# Swapping side chains on a minibinder for a bacterial polymer-forming cytoskeletal protein

Target, a polymer-forming cytoskeletal protein from bacteria: MQPSIGPESQKFSLFGKGSKIKGTFYLKGVTRLSSIVEGEIIMEDDEDLSIEREGEVKGLIKCFNLNIYGKLEGEIEARGKVTIYPSATFLGKINAQSISIHPGAQINMEGHTLL

Starting minibinder: NASFSWRMQIEAAGPAEIPLPAVTAALGLLGNGVSAKEAEEYLRSRGMTVDASLKKLADFLEKNRDKKEIEYLYVDADGNPLRLKIERSSAASQ

All structures and binding effects described here were computed, and none was measured.

## W6→L

The first mutant replaced a tryptophan in the binder's first strand with leucine. The starting design, which served as the reference, had no reliable docked position, so W6 had no contacts to assign. The predicted binding outlook for W6→L was negative. The mutant could not be placed reliably either, leaving no contacts to explain the drop, and the swap was discarded.

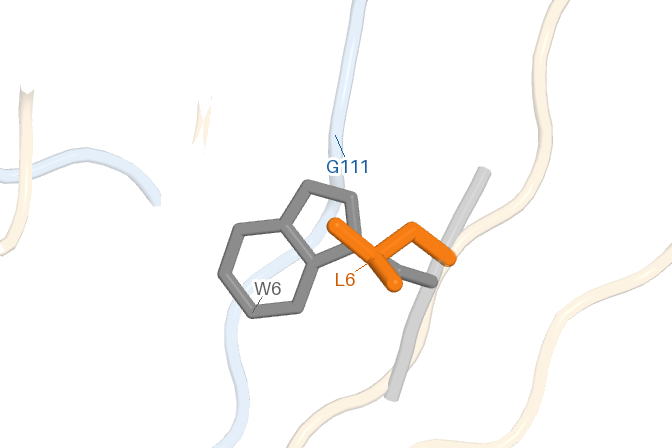
W6→L near target G111, with the old binder overlaid on the new pose, the old side chain in gray, the new one in orange and target residues in blue. Here and below, any dashes link polar atoms that lie close in one sampled model; the description keeps to bonds found in a majority of the models.

## P21→A

P21 sat in the binder's first helix, with its contacts likewise unknown. Relative to the reference, P21→A made the design a far better predicted binder, and this mutant became the new reference.

The binder now settled into a defined position, with the backbone of A21 hydrogen bonded to the backbones of target A96 and Q97. Proline has no amide hydrogen to donate and also restricts the chain's shape. Alanine lifts both limits, which probably let this stretch meet the target.

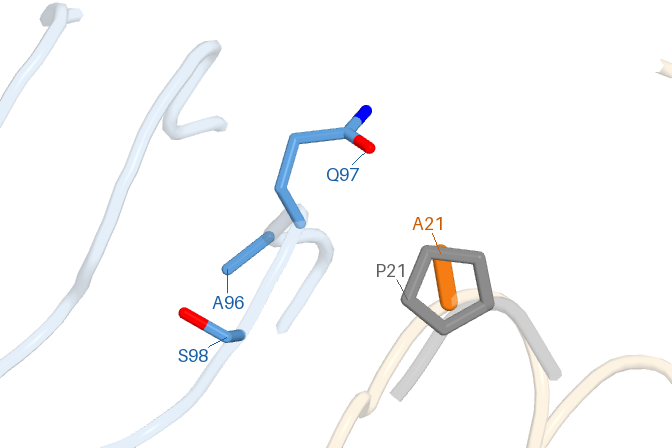
P21→A beside target A96, Q97 and S98.

## E17→R

In the binder's second strand, E17 formed a salt bridge with target K81, and it both hydrogen bonded to and rested against target S98. The E17→R mutant's modelled grip on the target was far looser than before, and the model could no longer settle on a binding position. Arginine put a positive charge next to the positive lysine, plausibly turning attraction into repulsion. The glutamate stayed.

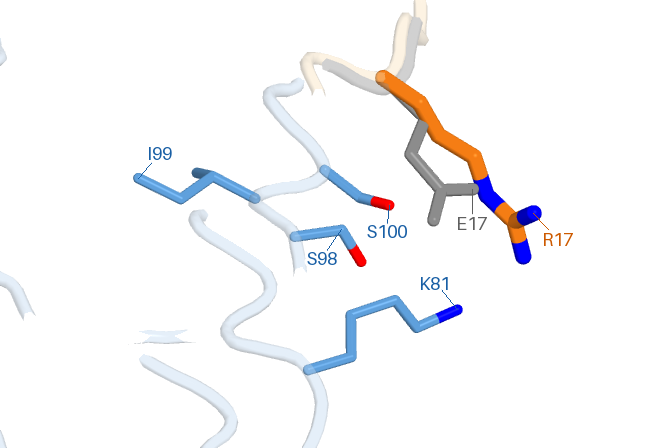
E17→R with target K81, S98, I99 and S100.

## A2→P

A2, near the beginning of the binder's first strand, shared a backbone hydrogen bond with L115, the target's last residue. The computed outlook for A2→P was roughly neutral. Proline kept no lasting contact with the target, so that bond appeared dispensable, perhaps because the ends of paired strands tend to fray anyway. The reference was unchanged.

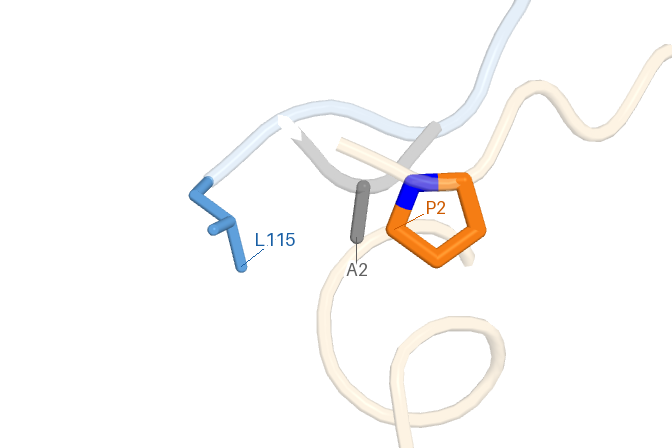
A2→P next to target L115.

## A16→D

A16, in the binder's second strand, was linked to target I101 by a backbone hydrogen bond. Compared with the reference, A16→D gave a poorer predicted binder and was dropped.

The backbone bond survived, and binder P15 even gained a contact with target P103, so the contacts did not explain the loss. One possibility is that aspartate, a poor strand former, fitted badly in this paired segment.

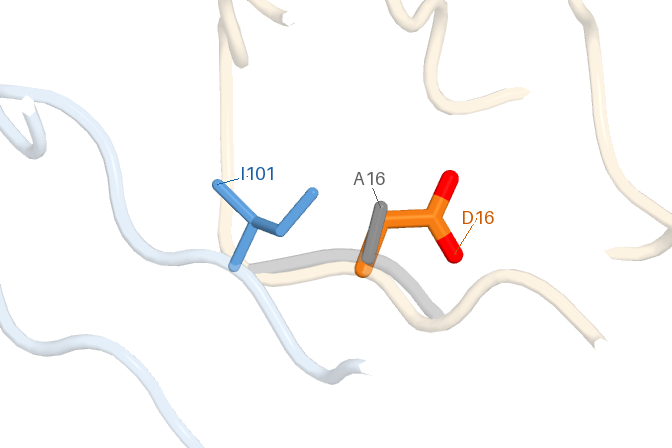
A16→D beside target I101.

## M8→T

M8, in the binder's first strand, met target M109 through both backbone hydrogen bonding and packing. The M8→T mutant was expected to hold the target far more loosely, and methionine was retained.

Threonine still touched M109 in both ways. Farther off, however, binder A21 lost its backbone bond to target Q97, and binder L29 came away from target L115. A short, polar side chain may have failed to fill methionine's space and so shifted the binder, though the local contacts offered no clear cause.

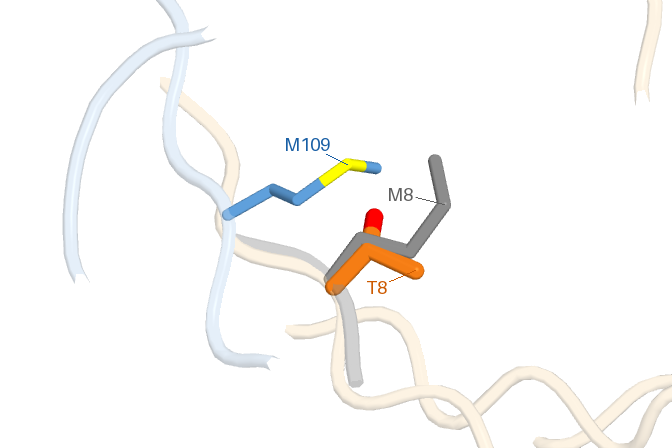
M8→T against target M109.

## Q9→R

Next along the binder's first strand, Q9 lay against target N108 and hydrogen bonded to it. For Q9→R, the binding forecast was about neutral. Arginine kept a hydrogen bond to N108 but gave up the packing, suggesting that another long polar side chain could do much the same job. The swap was not carried forward.

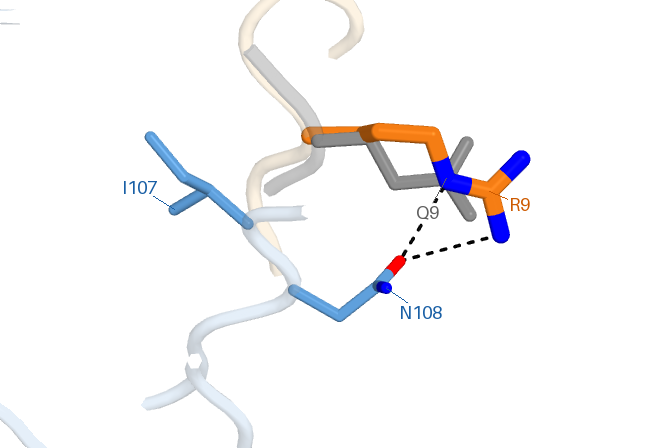
Q9→R with target I107 and N108.

## S5→G

S5, also in the binder's first strand, made a hydrogen bond to target H112. By prediction, S5→G left the design about as good a binder as the reference. Glycine lost the bond and only grazed target G111 and H112, which implied that the serine hydroxyl contributed little. The reference stood.

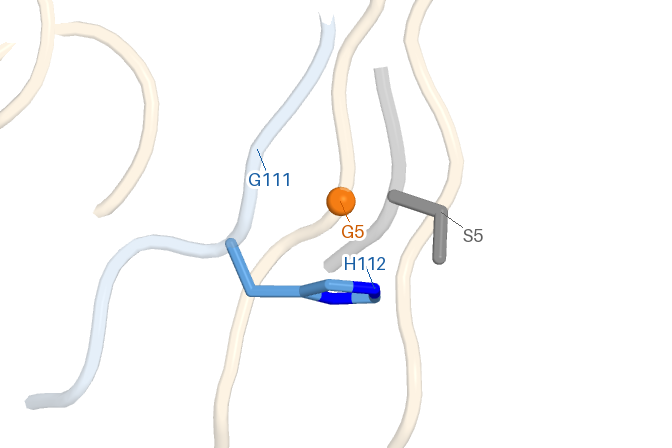
S5→G near target G111 and H112.

## W6→L with A21 in place

The tryptophan swap came up again, this time in a reference whose contacts could be read. Binder W6 lay across target M109, E110 and G111, with a backbone hydrogen bond to G111 and another hydrogen bond to target T113. The mutant's computed grip was far looser, and it no longer docked convincingly.

Glycine has no side chain, so G111 probably leaves an opening that a broad indole ring can cover. Leucine is smaller and has no side-chain hydrogen bond donor, which may explain why it fared badly in both backgrounds. W6 stayed.

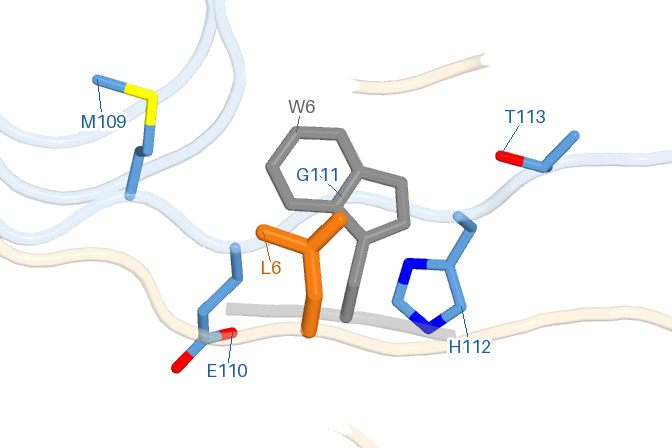
W6→L over target M109, E110, G111, H112 and T113.

## L29→K

From the binder's first helix, L29 reached over to pack against target L115. The predicted effect of L29→K on binding was negative, and the swap was set aside.

Lysine found no stable partner on the target. Binder I10 gained a backbone bond and packing with target I107, while binder A21 lost its bond to target Q97. A charged group is a poor match for a leucine neighbor, but these wider shifts suggested that more than the local contact was involved.

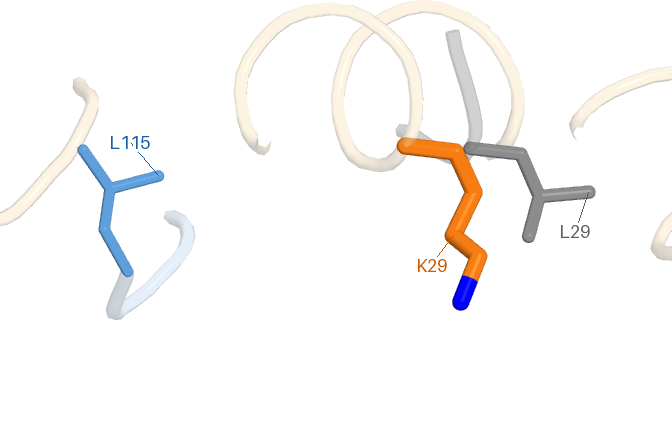
L29→K near target L115.

## S5→A

This mutant returned to binder S5 and its hydrogen bond with target H112. Measured against the reference in the model, S5→A made an essentially equivalent binder. Like glycine, alanine made only glancing contact with target G111 and H112, a further hint that the hydrogen bond was optional. Serine remained in the reference.

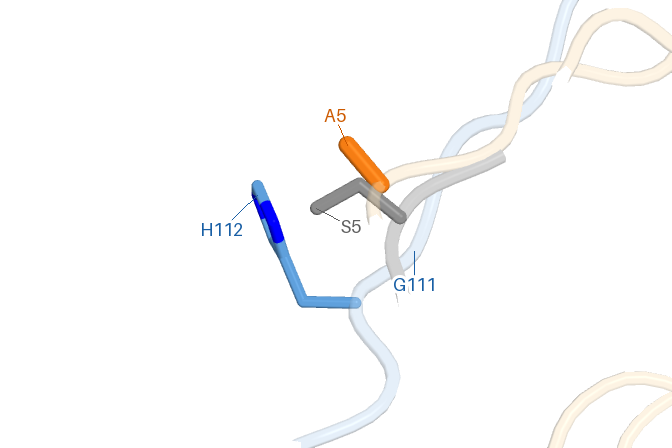
S5→A near target G111 and H112.

## R7→V

R7, in the binder's first strand, ran alongside target E110 and formed a salt bridge with it. The R7→V mutant's predicted hold on the target was weaker, so arginine was kept.

Valine hardly reached target M109 and E110, and binder L29 lost touch with target L115. Although valine favors strands, it has neither the length nor the charge to pair with the glutamate, which likely accounted for the decline.

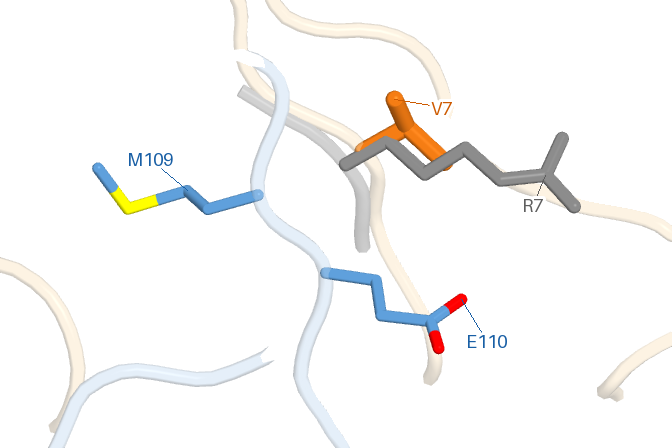
R7→V with target M109 and E110.

## S3→L

S3, early in the binder's first strand, only brushed target T113 and L114. The modelled outlook for S3→L was close to neutral, and the swap was not adopted.

Leucine did pack against target H112 and L114, but binder L29 again let go of target L115. The gain and loss may have cancelled, or contacts at this end of the interface may simply have counted for little.

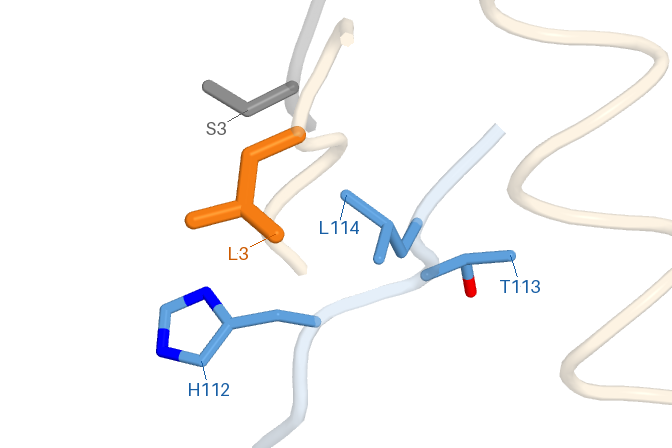
S3→L beside target H112, T113 and L114.

## E17→N

Here binder E17, the partner of target K81 and S98, became a shorter, uncharged asparagine. E17→N produced a far poorer predicted binder than the reference and was rejected.

Asparagine hydrogen bonded to target K81 and S100 and packed against S100, while the contact between binder L29 and target L115 disappeared. Neutral hydrogen bonds apparently could not replace the salt bridge. Together with the arginine result, this suggested that the negative charge itself mattered, although asparagine's shorter reach could also have contributed.

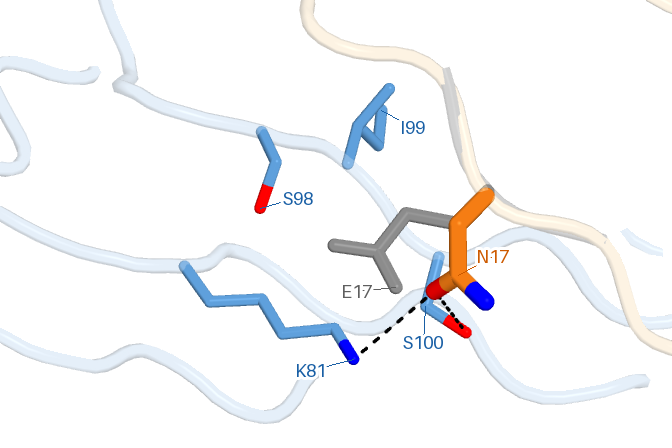
E17→N with target K81, S98, I99 and S100.

## T49→P

T49 lay in a binder loop and had no persistent contact with the target. The T49→P mutant's expected grip was about as tight as before. Proline stayed clear of the target too, and the loop seemed to tolerate its rigidity. The reference kept threonine.

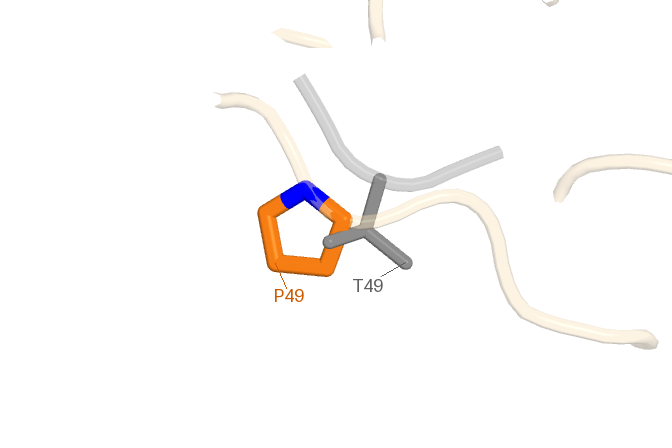
T49→P, with no target residue close enough to be drawn.

## E17→K

This swap put lysine in place of binder E17, the glutamate that paired with target K81 and hydrogen bonded to target S98. The predicted outlook for E17→K was strongly negative, and the glutamate stayed. As with arginine, no dependable docked position remained. Both results fitted the idea that a positive side chain forfeits the salt bridge and is repelled by K81.

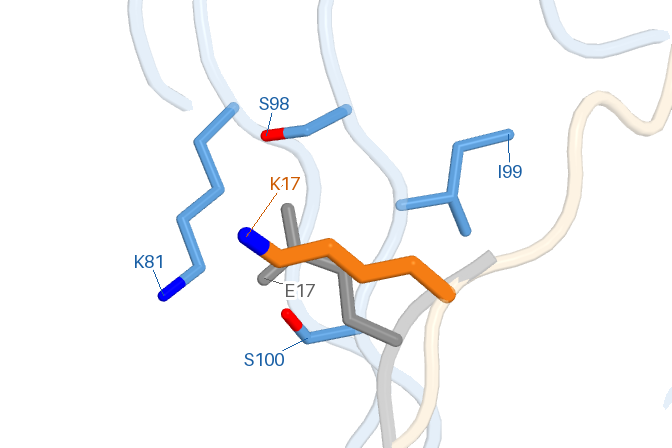
E17→K with target K81, S98, I99 and S100.

## I18→L

I18, in the binder's second strand, engaged target I99 through a backbone hydrogen bond. Relative to the reference, I18→L made the design a better predicted binder. It joined P21→A in the new reference.

Leucine preserved the backbone bond and added packing against I99. The two isomers are similarly hydrophobic, but leucine branches one carbon farther from the backbone, which probably placed its bulk nearer the target side chain.

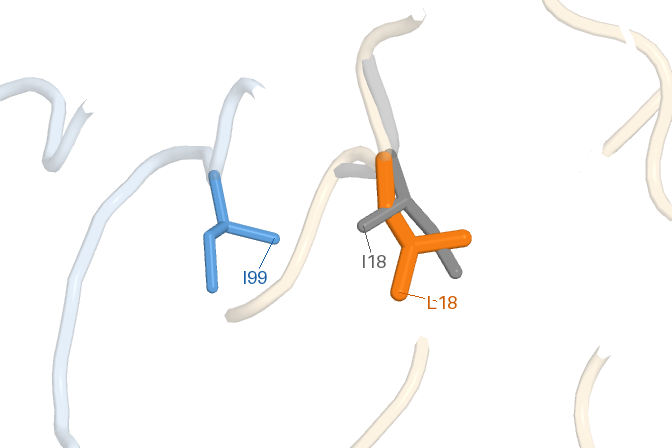
I18→L against target I99.

## L20→I

L20, in the binder's first helix, nestled against target I94, S98 and I99 and made a backbone hydrogen bond with target Q97. The L20→I mutant's computed grip was tighter than before, and it became the reference.

Isoleucine kept the Q97 bond and the contacts with S98 and I99, while trading I94 for target A96 and M109. Elsewhere, binder I10 gained a backbone bond to target I107, and binder M8 and I10 stopped packing on M109. Binder E17 gained packing with target S100 and lost its hydrogen bond to S98. The different branching may have seated the binder more snugly, but with so much moving, no single contact could take the credit.

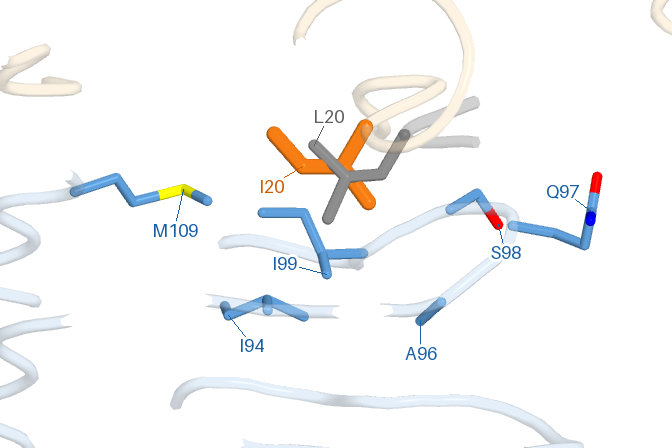
L20→I among target I94, A96, Q97, S98, I99 and M109.

## The resulting design

The best design overall carried I18→L/L20→I/P21→A: NASFSWRMQIEAAGPAELPIAAVTAALGLLGNGVSAKEAEEYLRSRGMTVDASLKKLADFLEKNRDKKEIEYLYVDADGNPLRLKIERSSAASQ

It was predicted to bind far better than the starting design, with a confidently modelled interface. The binder's first strand paired with the target between I107 and L115, while its second strand and the start of its first helix followed the target from A96 to I101.

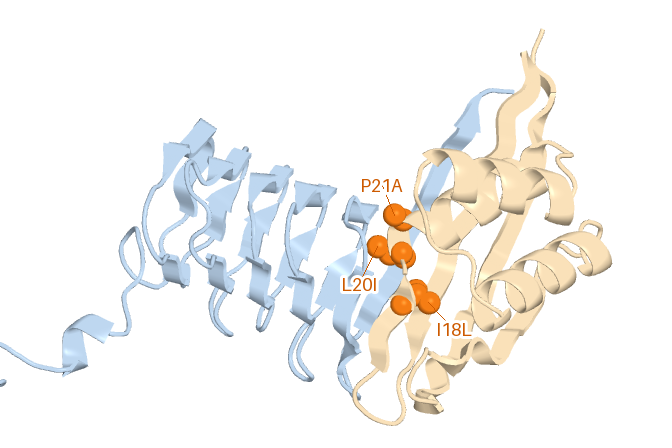
The whole final complex, with the target in pale blue, the binder in pale orange and the side chains that differ from the start as orange spheres.

## What this target wants from a binder

The predictions favor a binder that offers backbone hydrogen bonds to both of these target segments. Binder positions 2, 4, 6, 8 and 10 supplied them on one side, and 16, 18, 20 and 21 on the other. Alanine in place of proline at 21 brought the decisive gain, probably by freeing the backbone to bond.

Among hydrophobic side chains, the models favor a precise fit: tryptophan at binder position 6 over target M109 to G111, methionine at 8, leucine at 18 near target I99, and isoleucine at 20 between target I99 and M109. They also favor complementary charges, with binder E17 near target K81 and binder R7 near target E110. Neither salt bridge appeared among the final model's contacts, however, so that advice rests on the earlier mutants.

The swaps to avoid, by prediction, are arginine, lysine or asparagine at binder position 17, leucine at 6 and threonine at 8, followed by valine at 7, aspartate at 16 and lysine at 29. Binder positions 2, 3, 5, 9 and 49 tolerated the swaps tried and look like the places with the most freedom.